Researcher: The target is a helix-turn-helix domain-containing protein from Streptomyces, with the sequence MTTATLPKCTTLAEIAATWPPTASVAEVAAVSGFSKSALYAAIARGECPFQTLQVGGKTRIITASLLRVMSGEPDPQPPAPAGLRVA

The starting binder is a nanobody, numbered sequentially along its chain: QVQLQESGGGLVEAGGSLRLSCLGSGLSSSFATVGWFRQAPGKEREFVASIYLPLGSTNYADSVKGRFTISRDNAKNTVYLQMSSLKPEDTAVYYCAGYLFSGRRVWGQGTQVTVSS

Modelled complex:
């Protein structure tokens, strides 16, 4: 882990440690490389790589999904080997 | 129709280097994340490295940090894994995999890397 100082940004480790199980679209926009409007448009088209759910009529993004996609690591549950029949 | 195809595997002596390529039609426009996994005989598939394309940020398993480098060439729709200081325990089938912007995960067919001692 480098200690070099860079422009401040929220790290994936920080998100994993401090964020609740869901986050607002605005919060995800701040860390994901997408604008808020791009995320809403992507969600409406079914082209958002993050899992979403509706809470009280509002769209929320599942924090674990954000972490899986951005890190590229498998989720804590064993992932199904998509695209493989026999390993 | 989105597919990933690995290439560049082979036999290499310990301490050597090898560069894997992952080509995907529309890779730079259709994938949020592209990365590499590996599976050694009798072991579970494990994460190696990834690149999150919207930001260009990379992630590495601890076992390969400092030895492997993931990179991309958007013009060629290709992601590379440069492997250096190879060890016999790096022997495995290496799979390219990614998350599409739709949220679907796509896997390549795999390429064998064998590191002789």
């Amino acid at each position: 882990m480098t200690t070099a100082t860079l422009p401040k940004c929220t790290t994936l480790a920080e998100i994993a440690a401090t964020w609740p199980p869901t986050a607002s679209v605005a919060e995800v926009a701040a860390v994901s490389g997408f604008s808020k409007s791009a995320l809403y448009a992507a969600i409406a088209r079914g082209e958002c790589p993050f899992q979403t759910l509706q809470v009280g009529g509002k769209t929320r993004i599942i924090t674990a999904s954000l972490l899986r996609v951005m890190s590229g690591e498998p989720d804590p549950q064993p992932p199904a080997p998509a695209g493989l029949r026999v390993a | 129709q989105v597919q990933l195809q690995e290439s560049g595997g082979g036999l290499v002596e310990a301490g050597g280097s090898l560069r894997l390529s992952c080509l995907g039609s529309g890779l730079s426009s259709s994938f949020a994340t592209v990365g590499w996994f590996r599976q050694a005989p009798g072991k579970e598939r494990e994460f190696v490295a990834s690149i999150y394309l919207p930001l260009g940020s990379t992630n590495y398993a601890d076992s390969v940090k400092g030895r492997f480098t993931i990179s991309r060439d958007n013009a060629k729709n290709t992601v590379y894994l440069q492997m250096s200081s190879l060890k016999p325990e790096d022997t495995a089938v290496y799979y390219c995999a990614g998350y599409l912007f739709s949220g679907r995960r796509v896997w390549g067919q795999g390429t064998q890397v064998t590191v002789s001692s």

Modeller: All the structures and binding outcomes we discuss are computed predictions, not measurements.

Researcher: The first candidate is G103->L, in the binder's CDR3, where the glycine only grazes target P49. Does it weaken or strengthen binding?

Modeller: It weakens predicted binding greatly, and the binder has no reliable placement on the target. A branched, greasy side chain may fit poorly here, though without dependable contacts that is a guess.

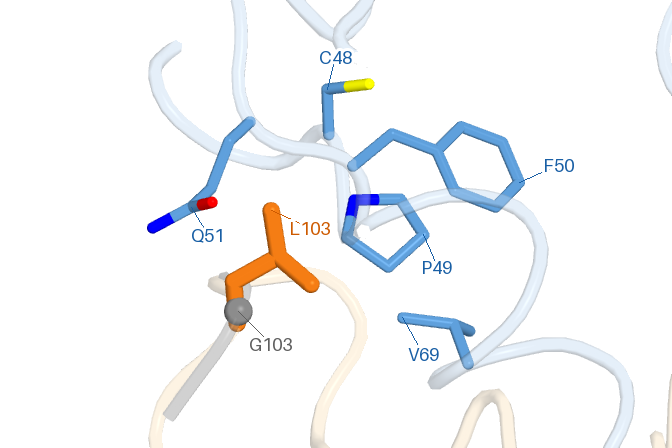
G103->L laid onto the earlier pose near target P49, Q51 and V69, with the old side chain gray, the new one orange and target residues blue. Here and below, any dashes link polar atoms that lie close in one sampled model; the discussion ignores those that don't recur across predictions.

Researcher: Rate P54->F/Y99->F. Binder P54, in CDR2, rests against target F34, and binder Y99, in CDR3, against target R68 and V69.

Modeller: Most likely very harmful, with no trustworthy complex predicted. One substitution swaps a rigid proline for a bulky aromatic residue and the other removes a hydroxyl, but we can't divide the blame.

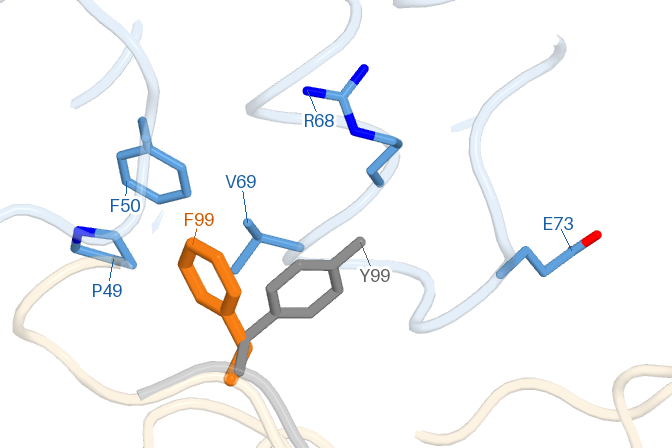
Y99->F laid onto the earlier pose, near target R68, V69 and E73.

Researcher: Is P54->N alone likely to be harmful? It also replaces the proline touching target F34.

Modeller: Yes, the predicted loss is large, and the binding position becomes uncertain. Proline restrains the backbone and offers a small nonpolar face to the phenylalanine. Asparagine does neither, and phenylalanine also lacks the restraint, so loop shape may matter here.

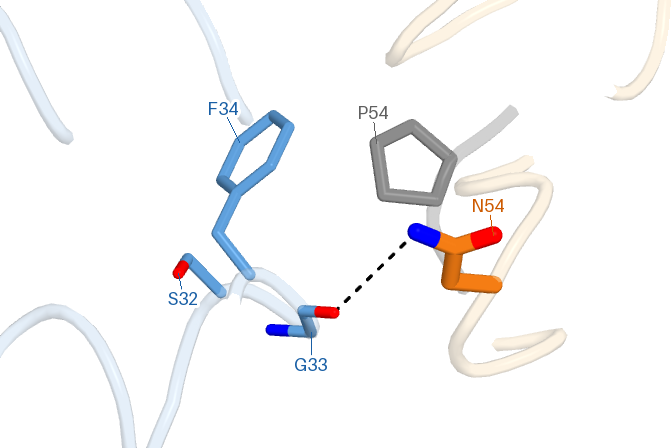
P54->N beside target S32, G33 and F34.

Researcher: Next door in CDR2, L55 lies against target S32 and G33. Tell me whether L55->V binds better or worse than the working design, which is still the starting sequence.

Modeller: Worse, by prediction, with no clear docking arrangement. Valine is still nonpolar but shorter, so it may not cover that target loop as leucine does.

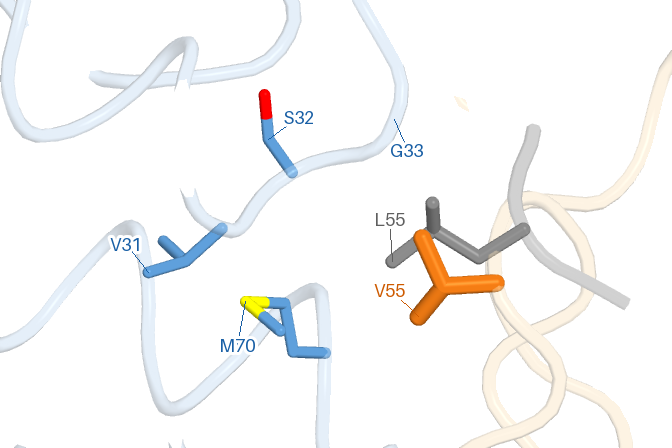
L55->V near target S32, G33 and M70.

Researcher: Does F101->W raise, lower or preserve binding? This CDR3 phenylalanine contacts target F34 and P49, and its backbone hydrogen-bonds to that of target C48.

Modeller: It lowers predicted binding and leaves the pose in doubt. Tryptophan keeps the aromatic character, so perhaps its larger ring system is hard to accommodate.

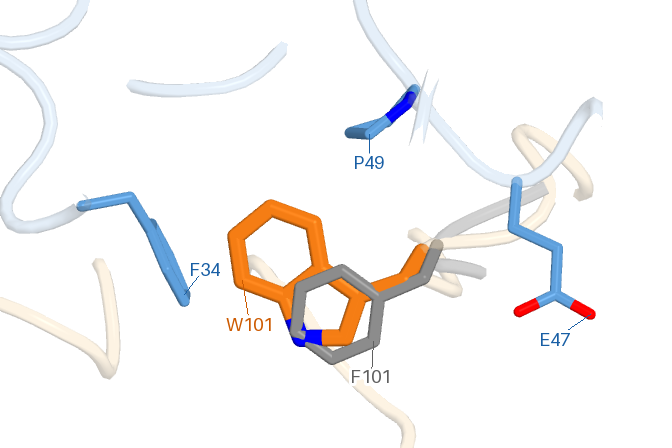
F101->W among target F34, E47 and P49.

Researcher: R105, in CDR3, hydrogen-bonds to the backbone of target G72. Does R105->S weaken or strengthen binding?

Modeller: Neither; predicted binding is about steady. Serine makes no lasting contact with the target, which suggests the arginine's bond contributes little. The working design keeps R105.

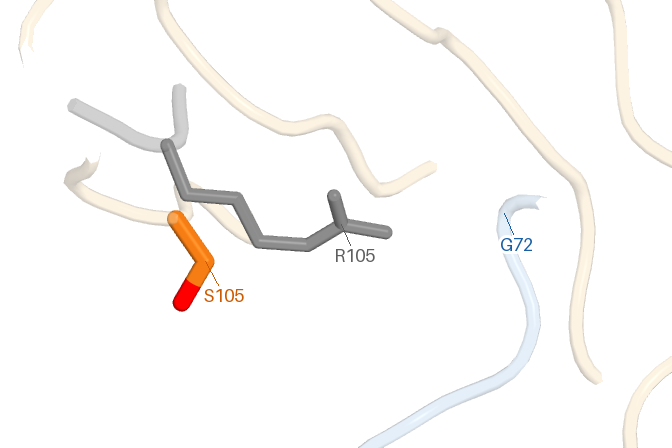
R105->S beside target G72.

Researcher: Back to the CDR2 leucine over target S32 and G33. How do you rate L55->S?

Modeller: Most likely very harmful, and the prediction cannot settle on a placement. Serine is small and polar, and fares worse than valine. Together they suggest this position needs both length and nonpolar surface.

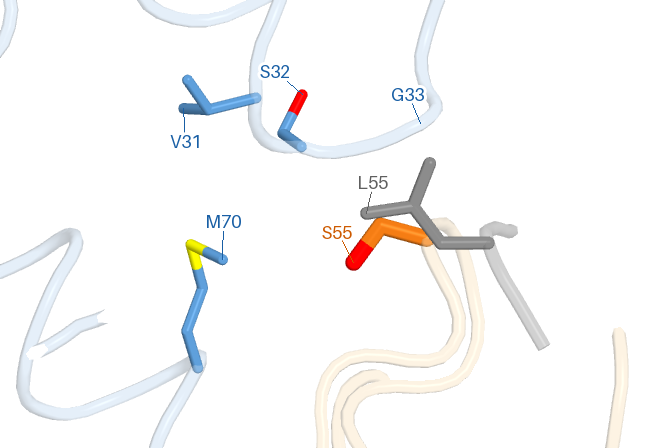
L55->S near target S32, G33 and M70.

Researcher: Is T33->N/L100->V likely to be harmful? T33, in CDR1, hydrogen-bonds to the backbone of target V69, and L100, in CDR3, only brushes target P49.

Modeller: No, it is predicted to be beneficial, and both substitutions enter the working design. Binder N33 keeps the bond to V69, and binder V100 still just brushes P49. These contacts don't explain the gain, and neither substitution can be credited alone.

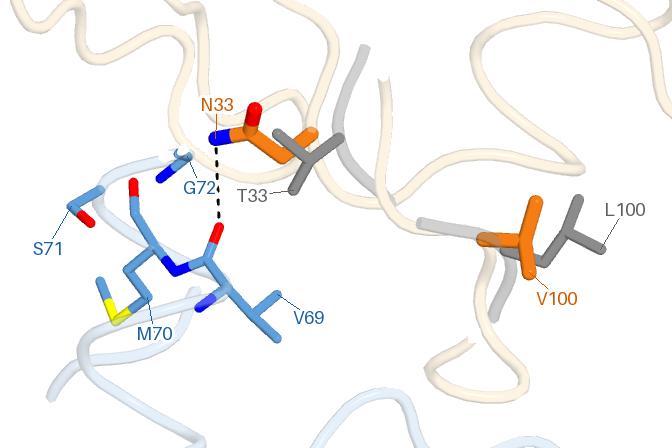
T33->N/L100->V, with target V69, M70, S71 and G72.

Researcher: Binder G103 now lightly touches target C48 and P49. Does G103->D leave binding better or worse?

Modeller: Better, in the prediction, so it is carried forward. The aspartate forms a salt bridge with target R68, and both touches and hydrogen-bonds to target Q51 and S65. Its backbone bonds to that of target P49. Elsewhere, binder Y99 gains contact with target G72, while binder F101 leaves P49.

The likely reason is that a short carboxylate complements this polar, positively charged patch, to which glycine offers no side chain and leucine only hydrocarbon.

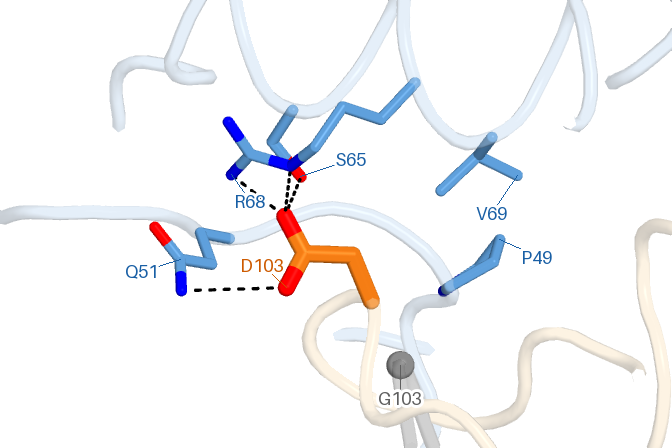
G103->D with target P49, Q51, S65 and R68.

Researcher: Does Y52->V/Y99->E raise, lower or preserve binding? Y52, in CDR2, hydrogen-bonds to the backbone of target S32 and lies against S32, V69 and M70. Binder Y99 touches target R68, V69 and G72.

Modeller: It lowers predicted binding sharply, and no credible pose remains. Valine lacks the reach and hydroxyl of Y52, while glutamate could put a charge against the target's nonpolar V69. Either or both might be responsible.

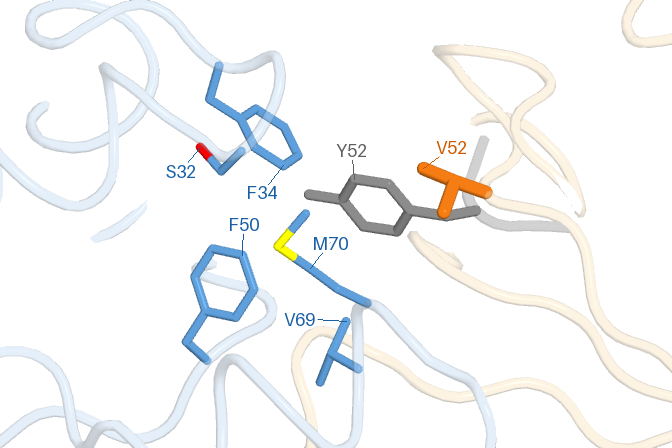
Y52->V laid onto the earlier pose, near target S32, V69 and M70.

Researcher: Binder D103 bonds to target P49, Q51 and S65 and pairs with R68. Does D103->E weaken or strengthen binding?

Modeller: It weakens it, as predicted against the working design. Glutamate keeps the salt bridge, the backbone bond to P49 and the bond to S65, and rests against target Q51, R68 and V69, but the hydrogen bond to Q51 goes. Charge alone seems insufficient: the extra methylene probably places the carboxylate less well.

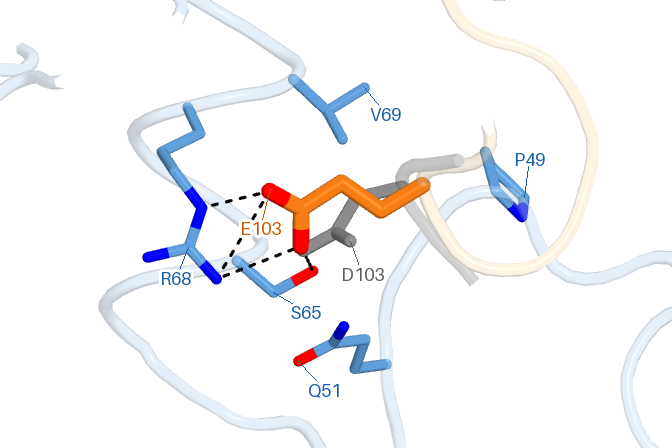
D103->E with target Q51, S65, R68 and V69.

Researcher: Rate D103->F, replacing the same aspartate at target Q51, S65 and R68.

Modeller: Very harmful, most likely. The ring is modelled against target P49, Q51, S65 and V69, but the salt bridge and this residue's hydrogen bonds vanish. Binder F101 gains contact with target F34 and P49, while binder N33 loses a bond to the target's M70 backbone and binder Y99 leaves target G72. Nonpolar contact apparently cannot replace the polar network.

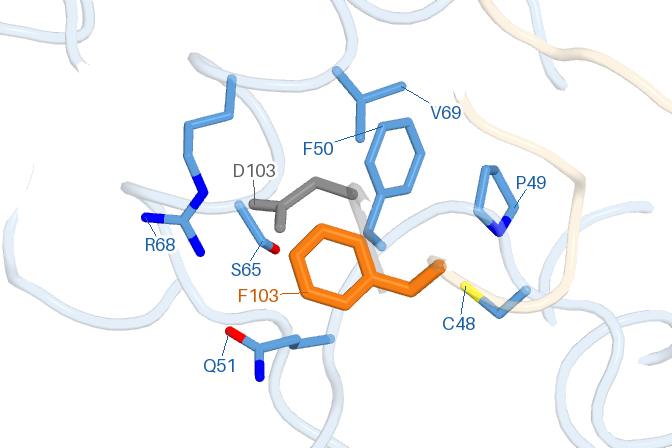
D103->F with target P49, Q51, S65 and R68.

Researcher: Is Y99->V likely to be harmful? That CDR3 tyrosine spans target R68, V69 and G72.

Modeller: No, it is predicted to help, and it joins the working design. Valine touches only V69. Binder D103 now nestles against target R68 and V69, though it loses its hydrogen bond to Q51, and binder R105 gains contact with target P74.

A smaller nonpolar residue may let its neighbours settle closer. This also suggests that the lost Q51 bond isn't the whole explanation for D103->E.

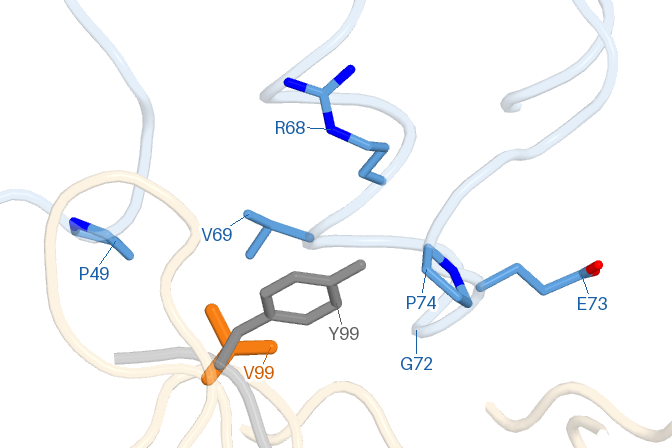
Y99->V near target R68, V69, G72 and P74.

Researcher: N59, in CDR2, hydrogen-bonds to target E73 and the backbone of target S71. Is binding better or worse with N59->L?

Modeller: Much worse, according to the prediction. Leucine touches both residues, but its side chain cannot hydrogen-bond to either. Binder F47 also loses contact with target G72, binder D103 its bond to target S65, and binder R105 its contact with target P74. As the two side chains are similar in size, the amide's polarity is probably what matters.

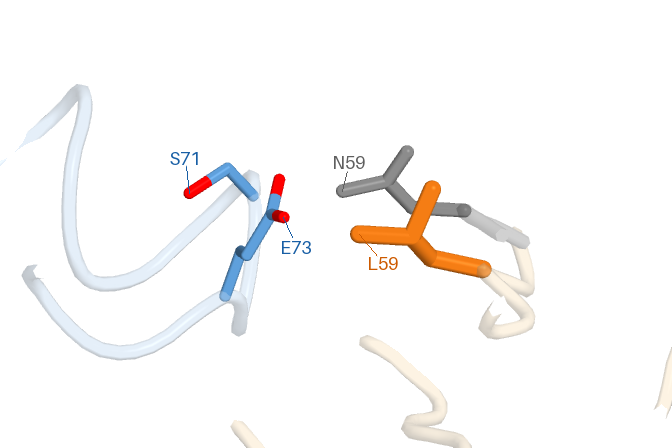
N59->L beside target S71 and E73.

Researcher: Does N33->Q raise, lower or preserve binding? This CDR1 asparagine bonds to the backbone of target V69.

Modeller: It lowers predicted binding greatly. Glutamine instead touches target G72 and bonds to its backbone, and the whole binder shifts. Binder F47 loses contact with target E73, and binder D103 no longer rests against target R68. Threonine and asparagine both bond to V69, so glutamine is probably too long to do so.

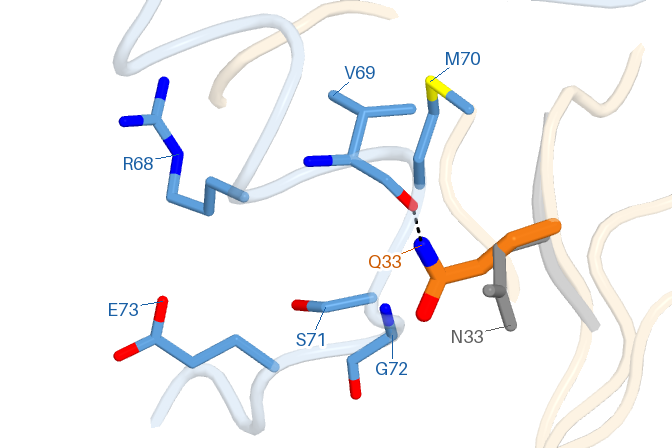
N33->Q near target V69 and G72, with the old binder laid onto the new pose.

Researcher: Does V100->Y/D103->H weaken or strengthen binding? Binder V100 skims target C48 and P49. Binder D103 bonds to target P49 and S65, touches Q51 and V69, and pairs with R68.

Modeller: It weakens predicted binding severely. The tyrosine finds no consistent contact, and the histidine only touches Q51. Binder F47 gains contact with target P74, while binder R105 trades P74 for a bond to the target's E73 backbone. Losing the carboxylate is a plausible cause, but the tyrosine may contribute too.

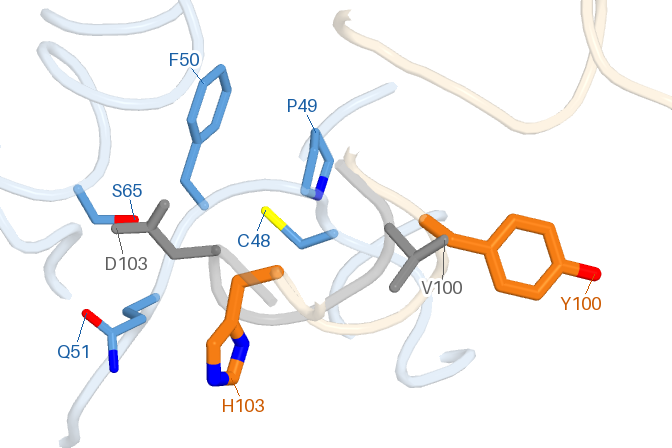
V100->Y/D103->H near target P49, Q51 and S65, with the old binder laid onto the new pose.

Researcher: Rate D103->Y, with the aspartate making those same contacts, including target S65 and R68.

Modeller: Most likely very harmful. In the model, tyrosine keeps the backbone bond to target P49 and lies against Q51, R68 and V69, but loses the salt bridge and the S65 bond. Binder R105 again swaps target P74 for the E73 backbone. A hydroxyl on a large ring seems no substitute for a compact acid.

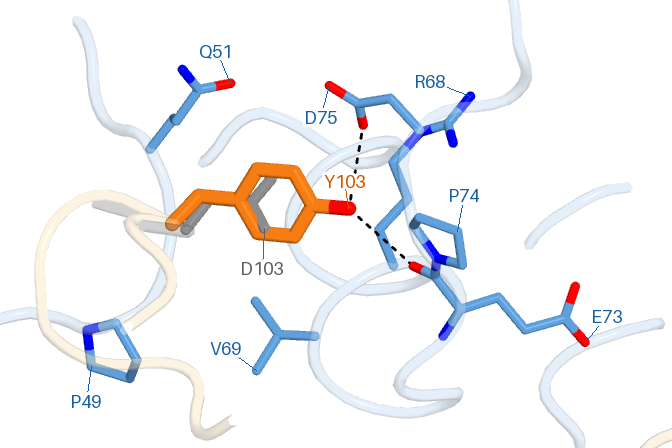
D103->Y with target P49, Q51, R68 and V69.

Researcher: Which design comes out best overall?

Modeller: The one carrying T33->N/Y99->V/L100->V/G103->D. It is predicted to bind far better than the start, with a confidently modelled interface. Its sequence is QVQLQESGGGLVEAGGSLRLSCLGSGLSSSFANVGWFRQAPGKEREFVASIYLPLGSTNYADSVKGRFTISRDNAKNTVYLQMSSLKPEDTAVYYCAGVVFSDRRVWGQGTQVTVSS

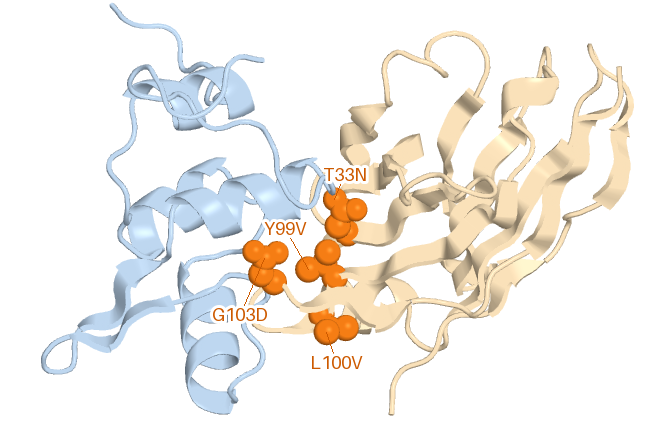
The whole final complex, with the target pale blue, the binder pale orange and side chains that differ from the start as orange spheres.

Researcher: What does this target want from a binder?

Modeller: Most clearly, the predictions favor aspartate at binder 103, facing target Q51, S65 and R68. They also favor short polar side chains along the target's V69 to E73 stretch: asparagine at binder 33, which improved the design only in company with V100, and asparagine at binder 59. At binder 99, a compact valine against target V69 beats tyrosine.

They support keeping P54 and L55 over the target's S32 to F34 loop, and F101, which ends up against target E47. Binder Y52 contacts that loop and target M70, though it was never changed alone. Binder S50 and S102 bond to the target backbone and framework F37 and F47 cover target G72 to P74, but these are untested. The side chain of binder R105 looks dispensable.

The predictions argue against bulky uncharged residues at binder 103, lengthening the side chains at 33 or 103, enlarging the ring at 101, shortening 55, and replacing the amide at 59 with hydrocarbon.